# Reading a minibinder interface, one mutation at a time

The target is a CBS domain-containing protein from Pyrodictium, possibly just one domain of it: MSCVECIDSYVAGDIMTSSLVTVKPSDSIRVAAKRMSEKNVGSVLVVDNHGNLVGILTERDLVRIVAEGVDPDTPVEKVMTRKLVTAEPGESLVGILCKMLRHNIRHVPVVMDRKPVGIISMRDLVRIEAAEQQLCVPG

The starting design is a minibinder of 92 residues: GIELDFRVTRKADSEPPNSFFSSVTVRYNGRTVPAFVAVFFDEEEDRTEVYVWLKESNRKIKIEDEEDIDVEEDEDGNITVDVSYYGDEDDQ

In silico complex, binder last:
């Protein structure tokens, strides 16, 4: 049995944060880590010169990067996740939760025509569940 | 056709500098409807791209023609983007 349907009618555009923390592909891992720390976020989006989302780098990735001994001055494009799991603004919250669980990820960027317009984190989902008591769990 | 008319403002010194987003109501085919608007400024190609998500219909519209987009910066650094768009109806 896949994800259990939830009555919750929220969609990505209702709950996403649009205060995006980004880096360019040529920025170093060090710069990315600094921005995560300064902005108190668990991920940064990698956005090219045309505004297209080309990757993501998370705190989980940084742990692996440090363990592997990768030089912090390495450009993020060398280590970023390129196989992006994203959502559209009208995509249901249940669908997004299912993506997070299936792909073992905690952050889902929201895109329009490859432009990042928002991001939803597992923390966001927990906060909505606490306020609404309607967050579904996967079946 | 699709007729879409709205105005959105980016506050001075907002980050990131090359984009901004707004949840607003827009005039869509003579009616006022809720929308999400995303504006991207591409300095290298010297153009502005505007994306509109019409929440109720879940319709997405991309606007990139300079004739449809008027960008103005005031003395305080706020940027106002006025869109007057007329496009072809999507085949459904």

The site on the target centers on the strand residues Met112, Lys115, Pro116 and Val117. Around them lie Gly13 and Lys39 in helices, and loop residues that include Val11, Met16, Ser18, Leu20, Asn49, His50, Glu88, Pro89 and Asp113. The binder faces this mixed hydrophobic and polar surface mainly with its own strands.

All structures here are models, and every effect on binding is a computed estimate that has not been tested by experiment. Each mutant is compared with the reference, meaning the best design so far, which is at first the starting design.

## Lysine 60 to glutamine

After the mutation of lysine 60 to glutamine, how well does this binder bind?

Result: Probably better than before, by the prediction.

On the binder's fifth strand, Lys60 forms a salt bridge with the target's Glu88 and rests against its Met112. Gln60 keeps the Met112 contact and meets Glu88 with a hydrogen bond instead. A shorter, neutral side chain may suit a position that borders both a carboxylate and a hydrophobic residue. This mutant becomes the reference.

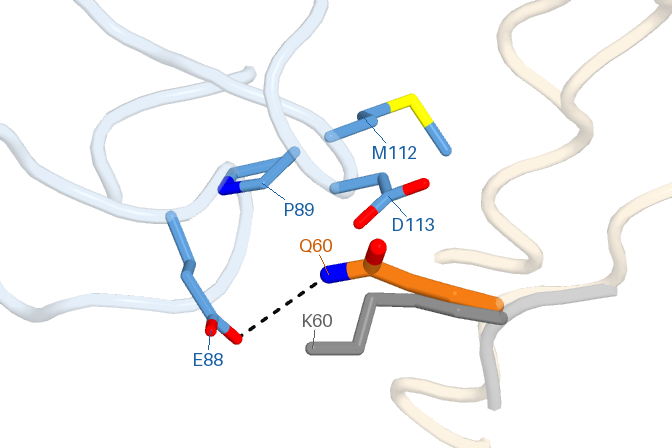
Lysine 60 to glutamine, with the old side chain in gray, the new one in orange, and the target's Glu88, Pro89, Met112 and Asp113 in blue. Throughout, dashed lines are the polar contacts of just the one model drawn; only those that persist from model to model count as bonds in the text.

## Phenylalanine 41 to tyrosine

Is phenylalanine 41 to tyrosine an upgrade over the reference?

Result: No, it is predicted to be a large downgrade.

Neither ring makes a lasting contact with the target from this position on the binder's third strand. Elsewhere, though, the binder's Phe21 loses touch with the target's Leu20. The added hydroxyl might disturb the binder's own packing, but the contacts do not explain so large an effect. Phe41 stays.

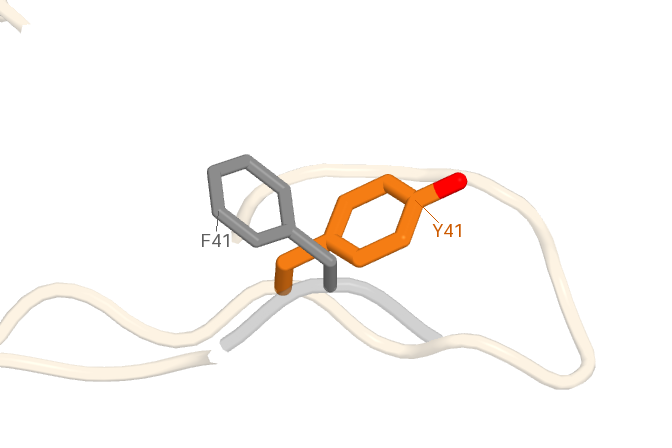
Phenylalanine 41 to tyrosine, with no target residue near enough to be drawn.

## Tyrosine 51 to leucine

Does tyrosine 51 to leucine make this a weaker binder?

Result: Yes, it is modeled as weaker.

From the binder's fourth strand, Tyr51 lies across the target's Met112, Asp113 and Lys115. Leucine still reaches Met112 and Asp113 but misses Lys115, and the binder's Glu49 now sits near the target's Asp113, negative beside negative. The broad ring probably covers the hydrocarbon part of the lysine in a way leucine cannot. The reference keeps Tyr51.

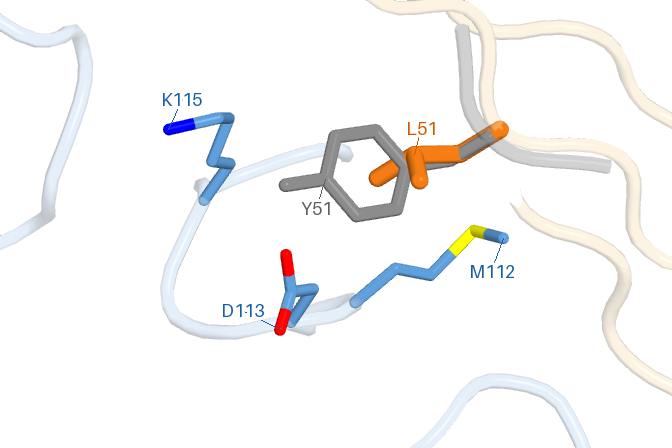
Tyrosine 51 to leucine, beside the target's Met112, Asp113 and Lys115.

## Phenylalanine 36 to tyrosine

Does phenylalanine 36 to tyrosine cost us anything in binding?

Result: Yes, a great deal of predicted binding is lost.

Phe36, on the binder's third strand, nestles against the target's Met16 and Val117. Tyrosine leaves them for Gly13 and Pro89, and hydrogen-bonds to Asp14, including its backbone. Other binder residues shift too: Phe21 trades the target's Leu20 for Met16, while Trp53 gives up Val11 and Gly13 and touches Glu88.

The hydroxyl seems to find a polar partner at the expense of the hydrophobic fit, so new hydrogen bonds need not mean a better interface. The mutation is dropped.

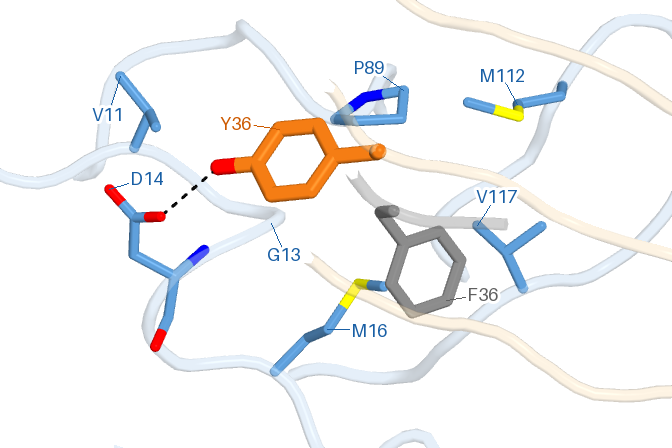
Phenylalanine 36 to tyrosine, among target residues including Gly13, Asp14, Met16, Pro89 and Val117.

## Lysine 55 to histidine

Is binding lost with lysine 55 to histidine?

Result: Yes, predicted binding declines.

In the model used for this comparison, Lys55 reaches from a binder loop to form a salt bridge with the target's Asp14. Histidine offers only a hydrogen bond. Being shorter and mostly uncharged at neutral pH, it is probably a poorer partner for this aspartate. Lys55 remains.

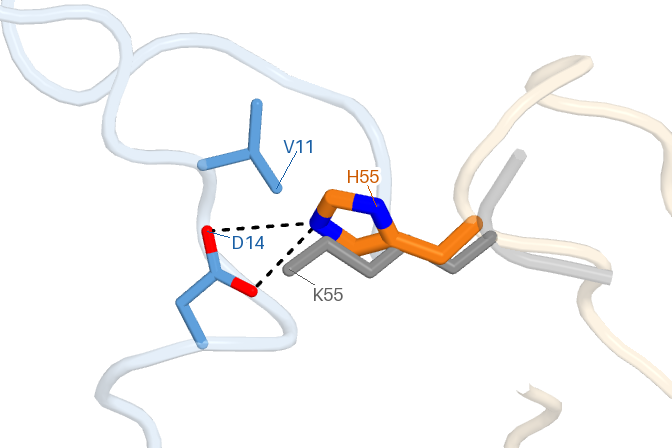
Lysine 55 to histidine, near the target's Val11 and Asp14.

## Phenylalanine 36 to leucine

How well does the binder do after phenylalanine 36 to leucine?

Result: Probably much less well, according to the model.

Where Phe36 sits firmly against the target's Met16 and Val117, leucine only grazes Met16 and Met112. Taken with the tyrosine mutant, this suggests that the spot needs both the bulk of a ring and a nonpolar tip. The reference is unchanged.

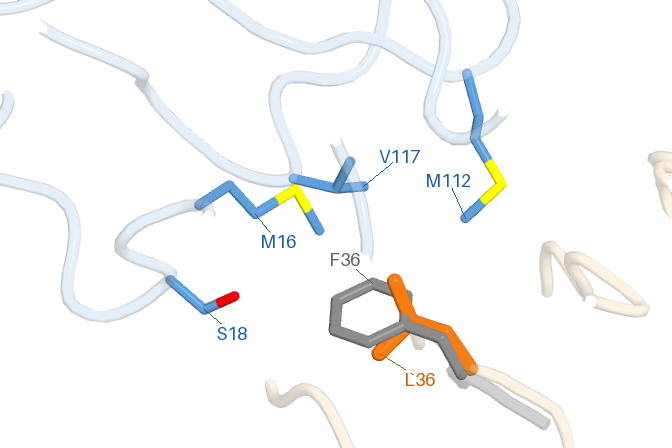
Phenylalanine 36 to leucine, with the target's Met16, Ser18, Met112 and Val117.

## Phenylalanine 40 to isoleucine

Does phenylalanine 40 to isoleucine improve on the reference?

Result: No, it is a major step down in the prediction.

Phe40, also on the binder's third strand, leans on the target's Lys115 and Val117. With isoleucine, the model cannot place the binder reliably, so there are no new contacts to read. A short, branched side chain plausibly fails to span the surface that the flat ring covers. Phe40 is retained.

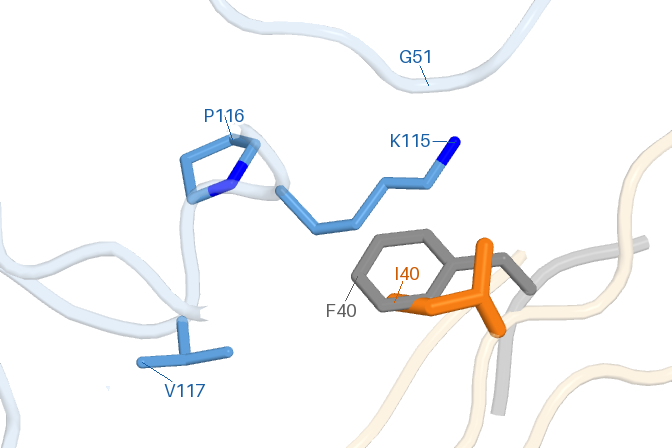
Phenylalanine 40 to isoleucine, by the target's Gly51, Lys115, Pro116 and Val117.

## Phenylalanine 40 to leucine

Is the binder any weaker with phenylalanine 40 to leucine?

Result: Yes, it is predicted to be far weaker.

Leucine branches farther from the backbone than isoleucine, yet it too leaves the binder's position on the target uncertain. Hydrophobicity alone appears unable to replace the ring's contact with the target's Lys115 and Val117. This mutant is set aside.

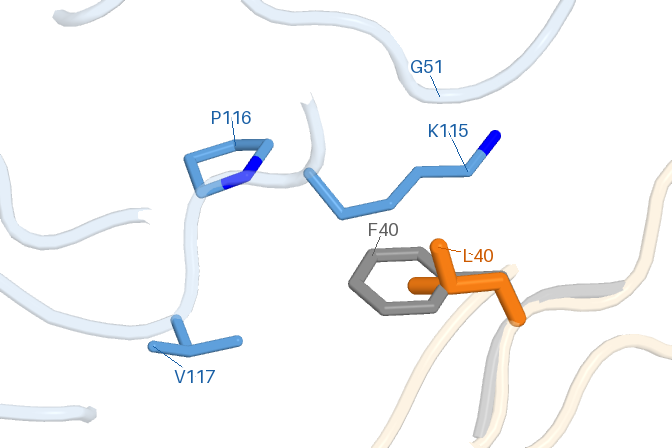
Phenylalanine 40 to leucine, laid onto the reference's pose near the target's Gly51, Lys115, Pro116 and Val117.

## Phenylalanine 40 to tryptophan

Is there a price in binding for phenylalanine 40 to tryptophan?

Result: No, predicted binding holds at about the same level.

Tryptophan keeps the contacts with the target's Lys115 and Val117 and extends to its Gly51 and Pro116. This supports the idea that an aromatic face is what matters here, although the wider footprint brings no clear gain. The reference keeps Phe40.

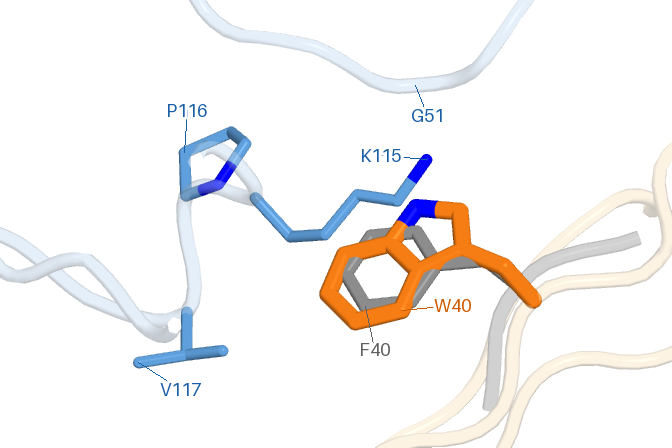
Phenylalanine 40 to tryptophan, alongside the target's Gly51, Lys115, Pro116 and Val117.

## Phenylalanine 21 to methionine

Does binding fall with phenylalanine 21 to methionine?

Result: No, the model finds it roughly preserved.

On the binder's second strand, Phe21 touches the target's Ser18, Leu20 and Val117. Methionine holds on to Val117 alone. A flexible hydrophobic side chain seems sufficient, which suggests that the Ser18 and Leu20 contacts add little. With no advantage to the mutant, Phe21 stays.

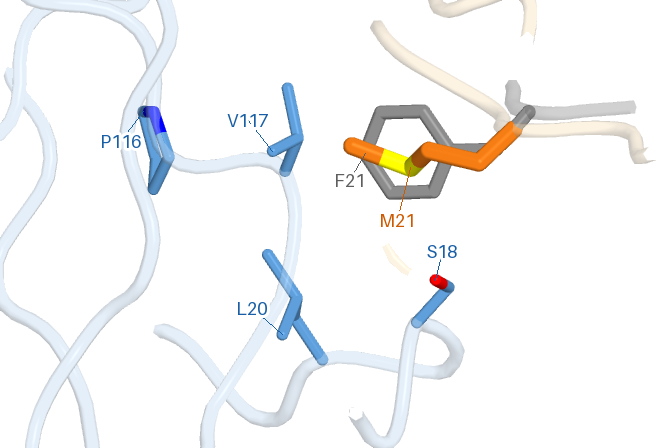
Phenylalanine 21 to methionine, with the target's Ser18, Leu20, Pro116 and Val117.

## Arginine 7 to glutamate

After arginine 7 to glutamate, how does binding compare?

Result: It is expected to be about as good as before.

Position 7 is on the binder's first strand, and neither side chain engages the target in any sustained way. That distance from the interface probably explains why even a reversal of charge passes unnoticed. The mutation is not carried forward.

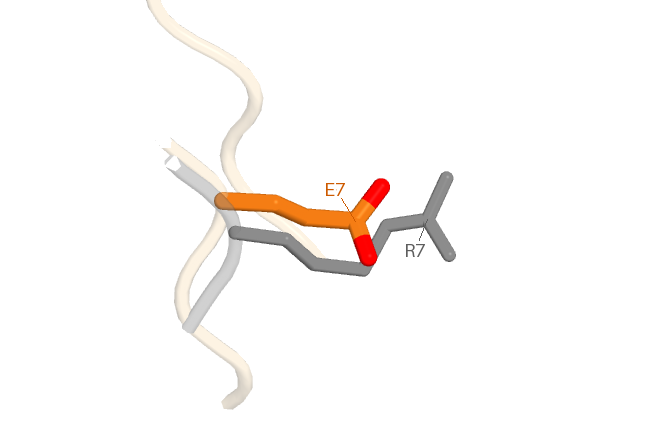
Arginine 7 to glutamate, with no target residue close enough to appear.

## Phenylalanine 40 to arginine

Is phenylalanine 40 to arginine a step up from the reference?

Result: No, the prediction is a steep downgrade.

Once again the model finds no dependable placement for the binder. Arginine is long and has a flat tip, but it would bring positive charge to where Phe40 meets the target's Lys115 and Val117. That likely mismatch fits the series, in which only aromatic residues hold up. Phe40 remains.

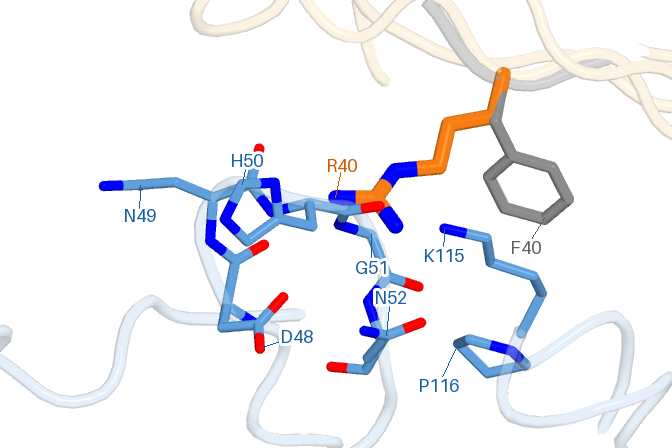
Phenylalanine 40 to arginine, laid onto the reference's pose near target residues including Asn49, His50, Lys115 and Pro116.

## Glutamate 45 to asparagine

Does glutamate 45 to asparagine weaken the binder?

Result: Yes, the computed binding is weaker.

Glu45, in a binder loop, lies against the target's His50. Asparagine replaces that contact with a hydrogen bond to the same histidine. Glutamate's greater length or its negative charge may be worth more than the bond, but this mutant changes both and cannot separate them. Glu45 is kept.

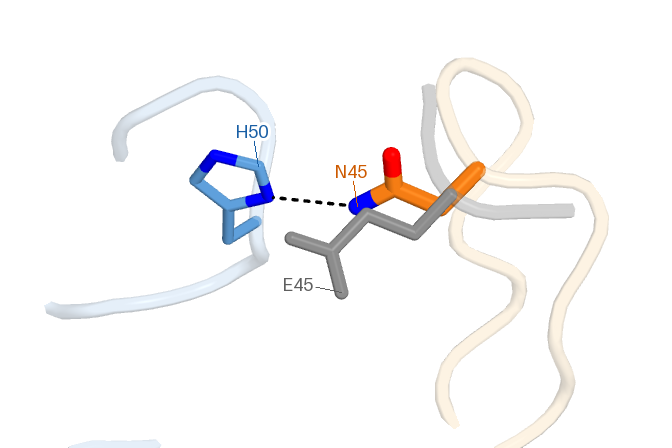
Glutamate 45 to asparagine, next to the target's His50.

## Glutamine 60 to glutamate

Do we give up any binding with glutamine 60 to glutamate?

Result: Yes, predicted binding drops.

Glutamate has nearly the shape of Gln60 and still touches the target's Met112. However, the hydrogen bond to the target's Glu88 gives way to two neighboring negative charges, which probably repel. Of lysine, glutamine and glutamate, the neutral hydrogen-bond donor fares best, and it stays in the reference.

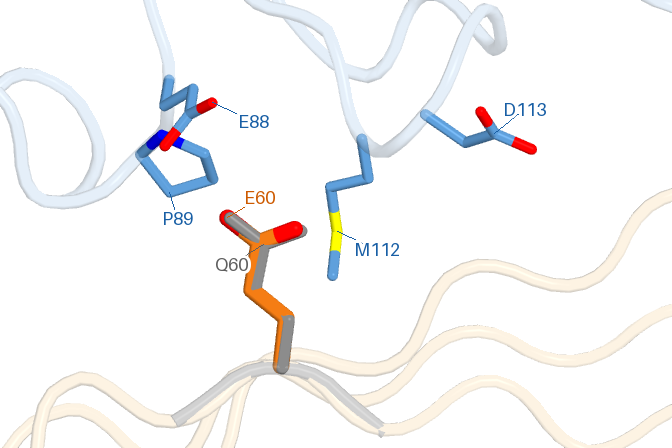
Glutamine 60 to glutamate, with the target's Glu88, Pro89, Met112 and Asp113.

## Aspartate 42 to tyrosine

Is binding lost with aspartate 42 to tyrosine?

Result: Yes, it declines sharply in the model.

Asp42, on the binder's third strand, hydrogen-bonds to the target's His50. Tyrosine bonds to the target's Lys115 instead. Meanwhile the binder's Glu44 loses both its hydrogen bond and its packing with the target's Asn49, and the binder's Glu49 loses its salt bridge to Lys115. The bulky ring appears to unsettle a whole polar network. The reference keeps Asp42.

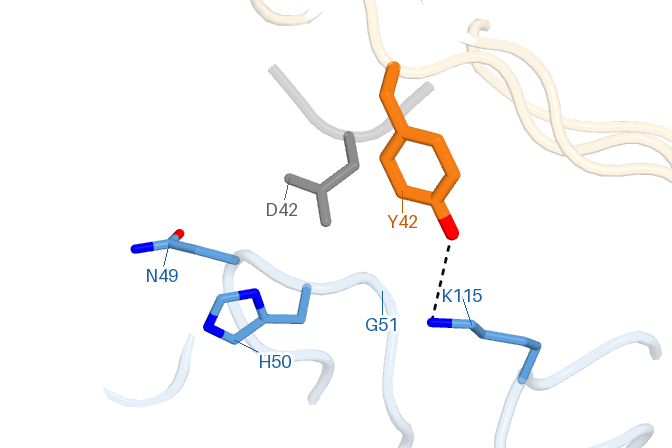
Aspartate 42 to tyrosine, among the target's Asn49, His50, Gly51 and Lys115.

## Proline 16 to asparagine

With proline 16 to asparagine, how well does this binder bind?

Result: Probably better than before, as modeled.

Position 16 lies in a binder loop, and neither residue makes persistent contact with the target, so direct contacts do not explain the gain. Proline restricts the backbone, and replacing it may let the loop settle differently. This mutant becomes the reference.

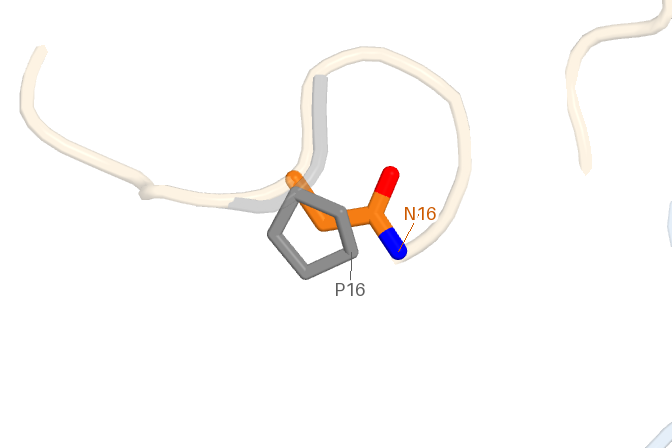
Proline 16 to asparagine, with no target residue within drawing range.

## The resulting design

The best design overall carries lysine 60 to glutamine and proline 16 to asparagine: GIELDFRVTRKADSENPNSFFSSVTVRYNGRTVPAFVAVFFDEEEDRTEVYVWLKESNRQIKIEDEEDIDVEEDEDGNITVDVSYYGDEDDQ

It is predicted to bind far better than the starting design, and its interface is modeled with confidence. The original contacts largely persist. In addition, the binder's Phe36 reaches the target's Met112, and its Glu15 forms a salt bridge with the target's Lys39. Glu15 adjoins the mutated loop position, though that does not establish a cause.

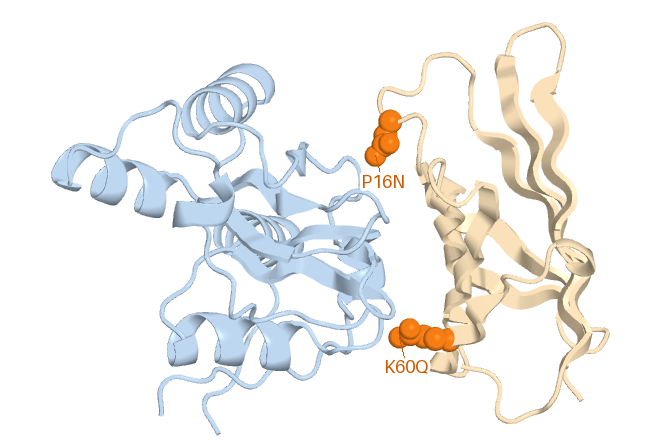
The whole final complex, with the target in pale blue, the binder in pale orange, and the side chains that differ from the start as orange spheres.

## What this target wants from a binder

The predictions favor aromatic side chains over the target's Met16, Met112, Lys115 and Val117. On the binder, that means phenylalanine at 36, phenylalanine or tryptophan at 40, and tyrosine rather than leucine at 51. Position 21 also accepts methionine. Trp53 covers the target's Val11, Gly13, Pro89, Gly90 and Met112, but its importance is untested.

Around this center, the models favor the binder's Asp42 and Glu45 by the target's His50, Lys55 toward Asp14, and neutral Gln60 by Glu88. The binder's Glu49 and Lys62 keep their salt bridges to the target's Lys115 and Asp113, though neither is varied here. Away from direct contact, asparagine is preferred to proline at binder position 16.

The predictions argue against replacing the binder's rings at 36, 40 and 51 with smaller aliphatic side chains, adding a hydroxyl at 36 or 41, and placing arginine at 40, tyrosine at 42 or a negative charge at 60. Above all, they caution against giving up a good fit or an existing polar network for a new hydrogen bond.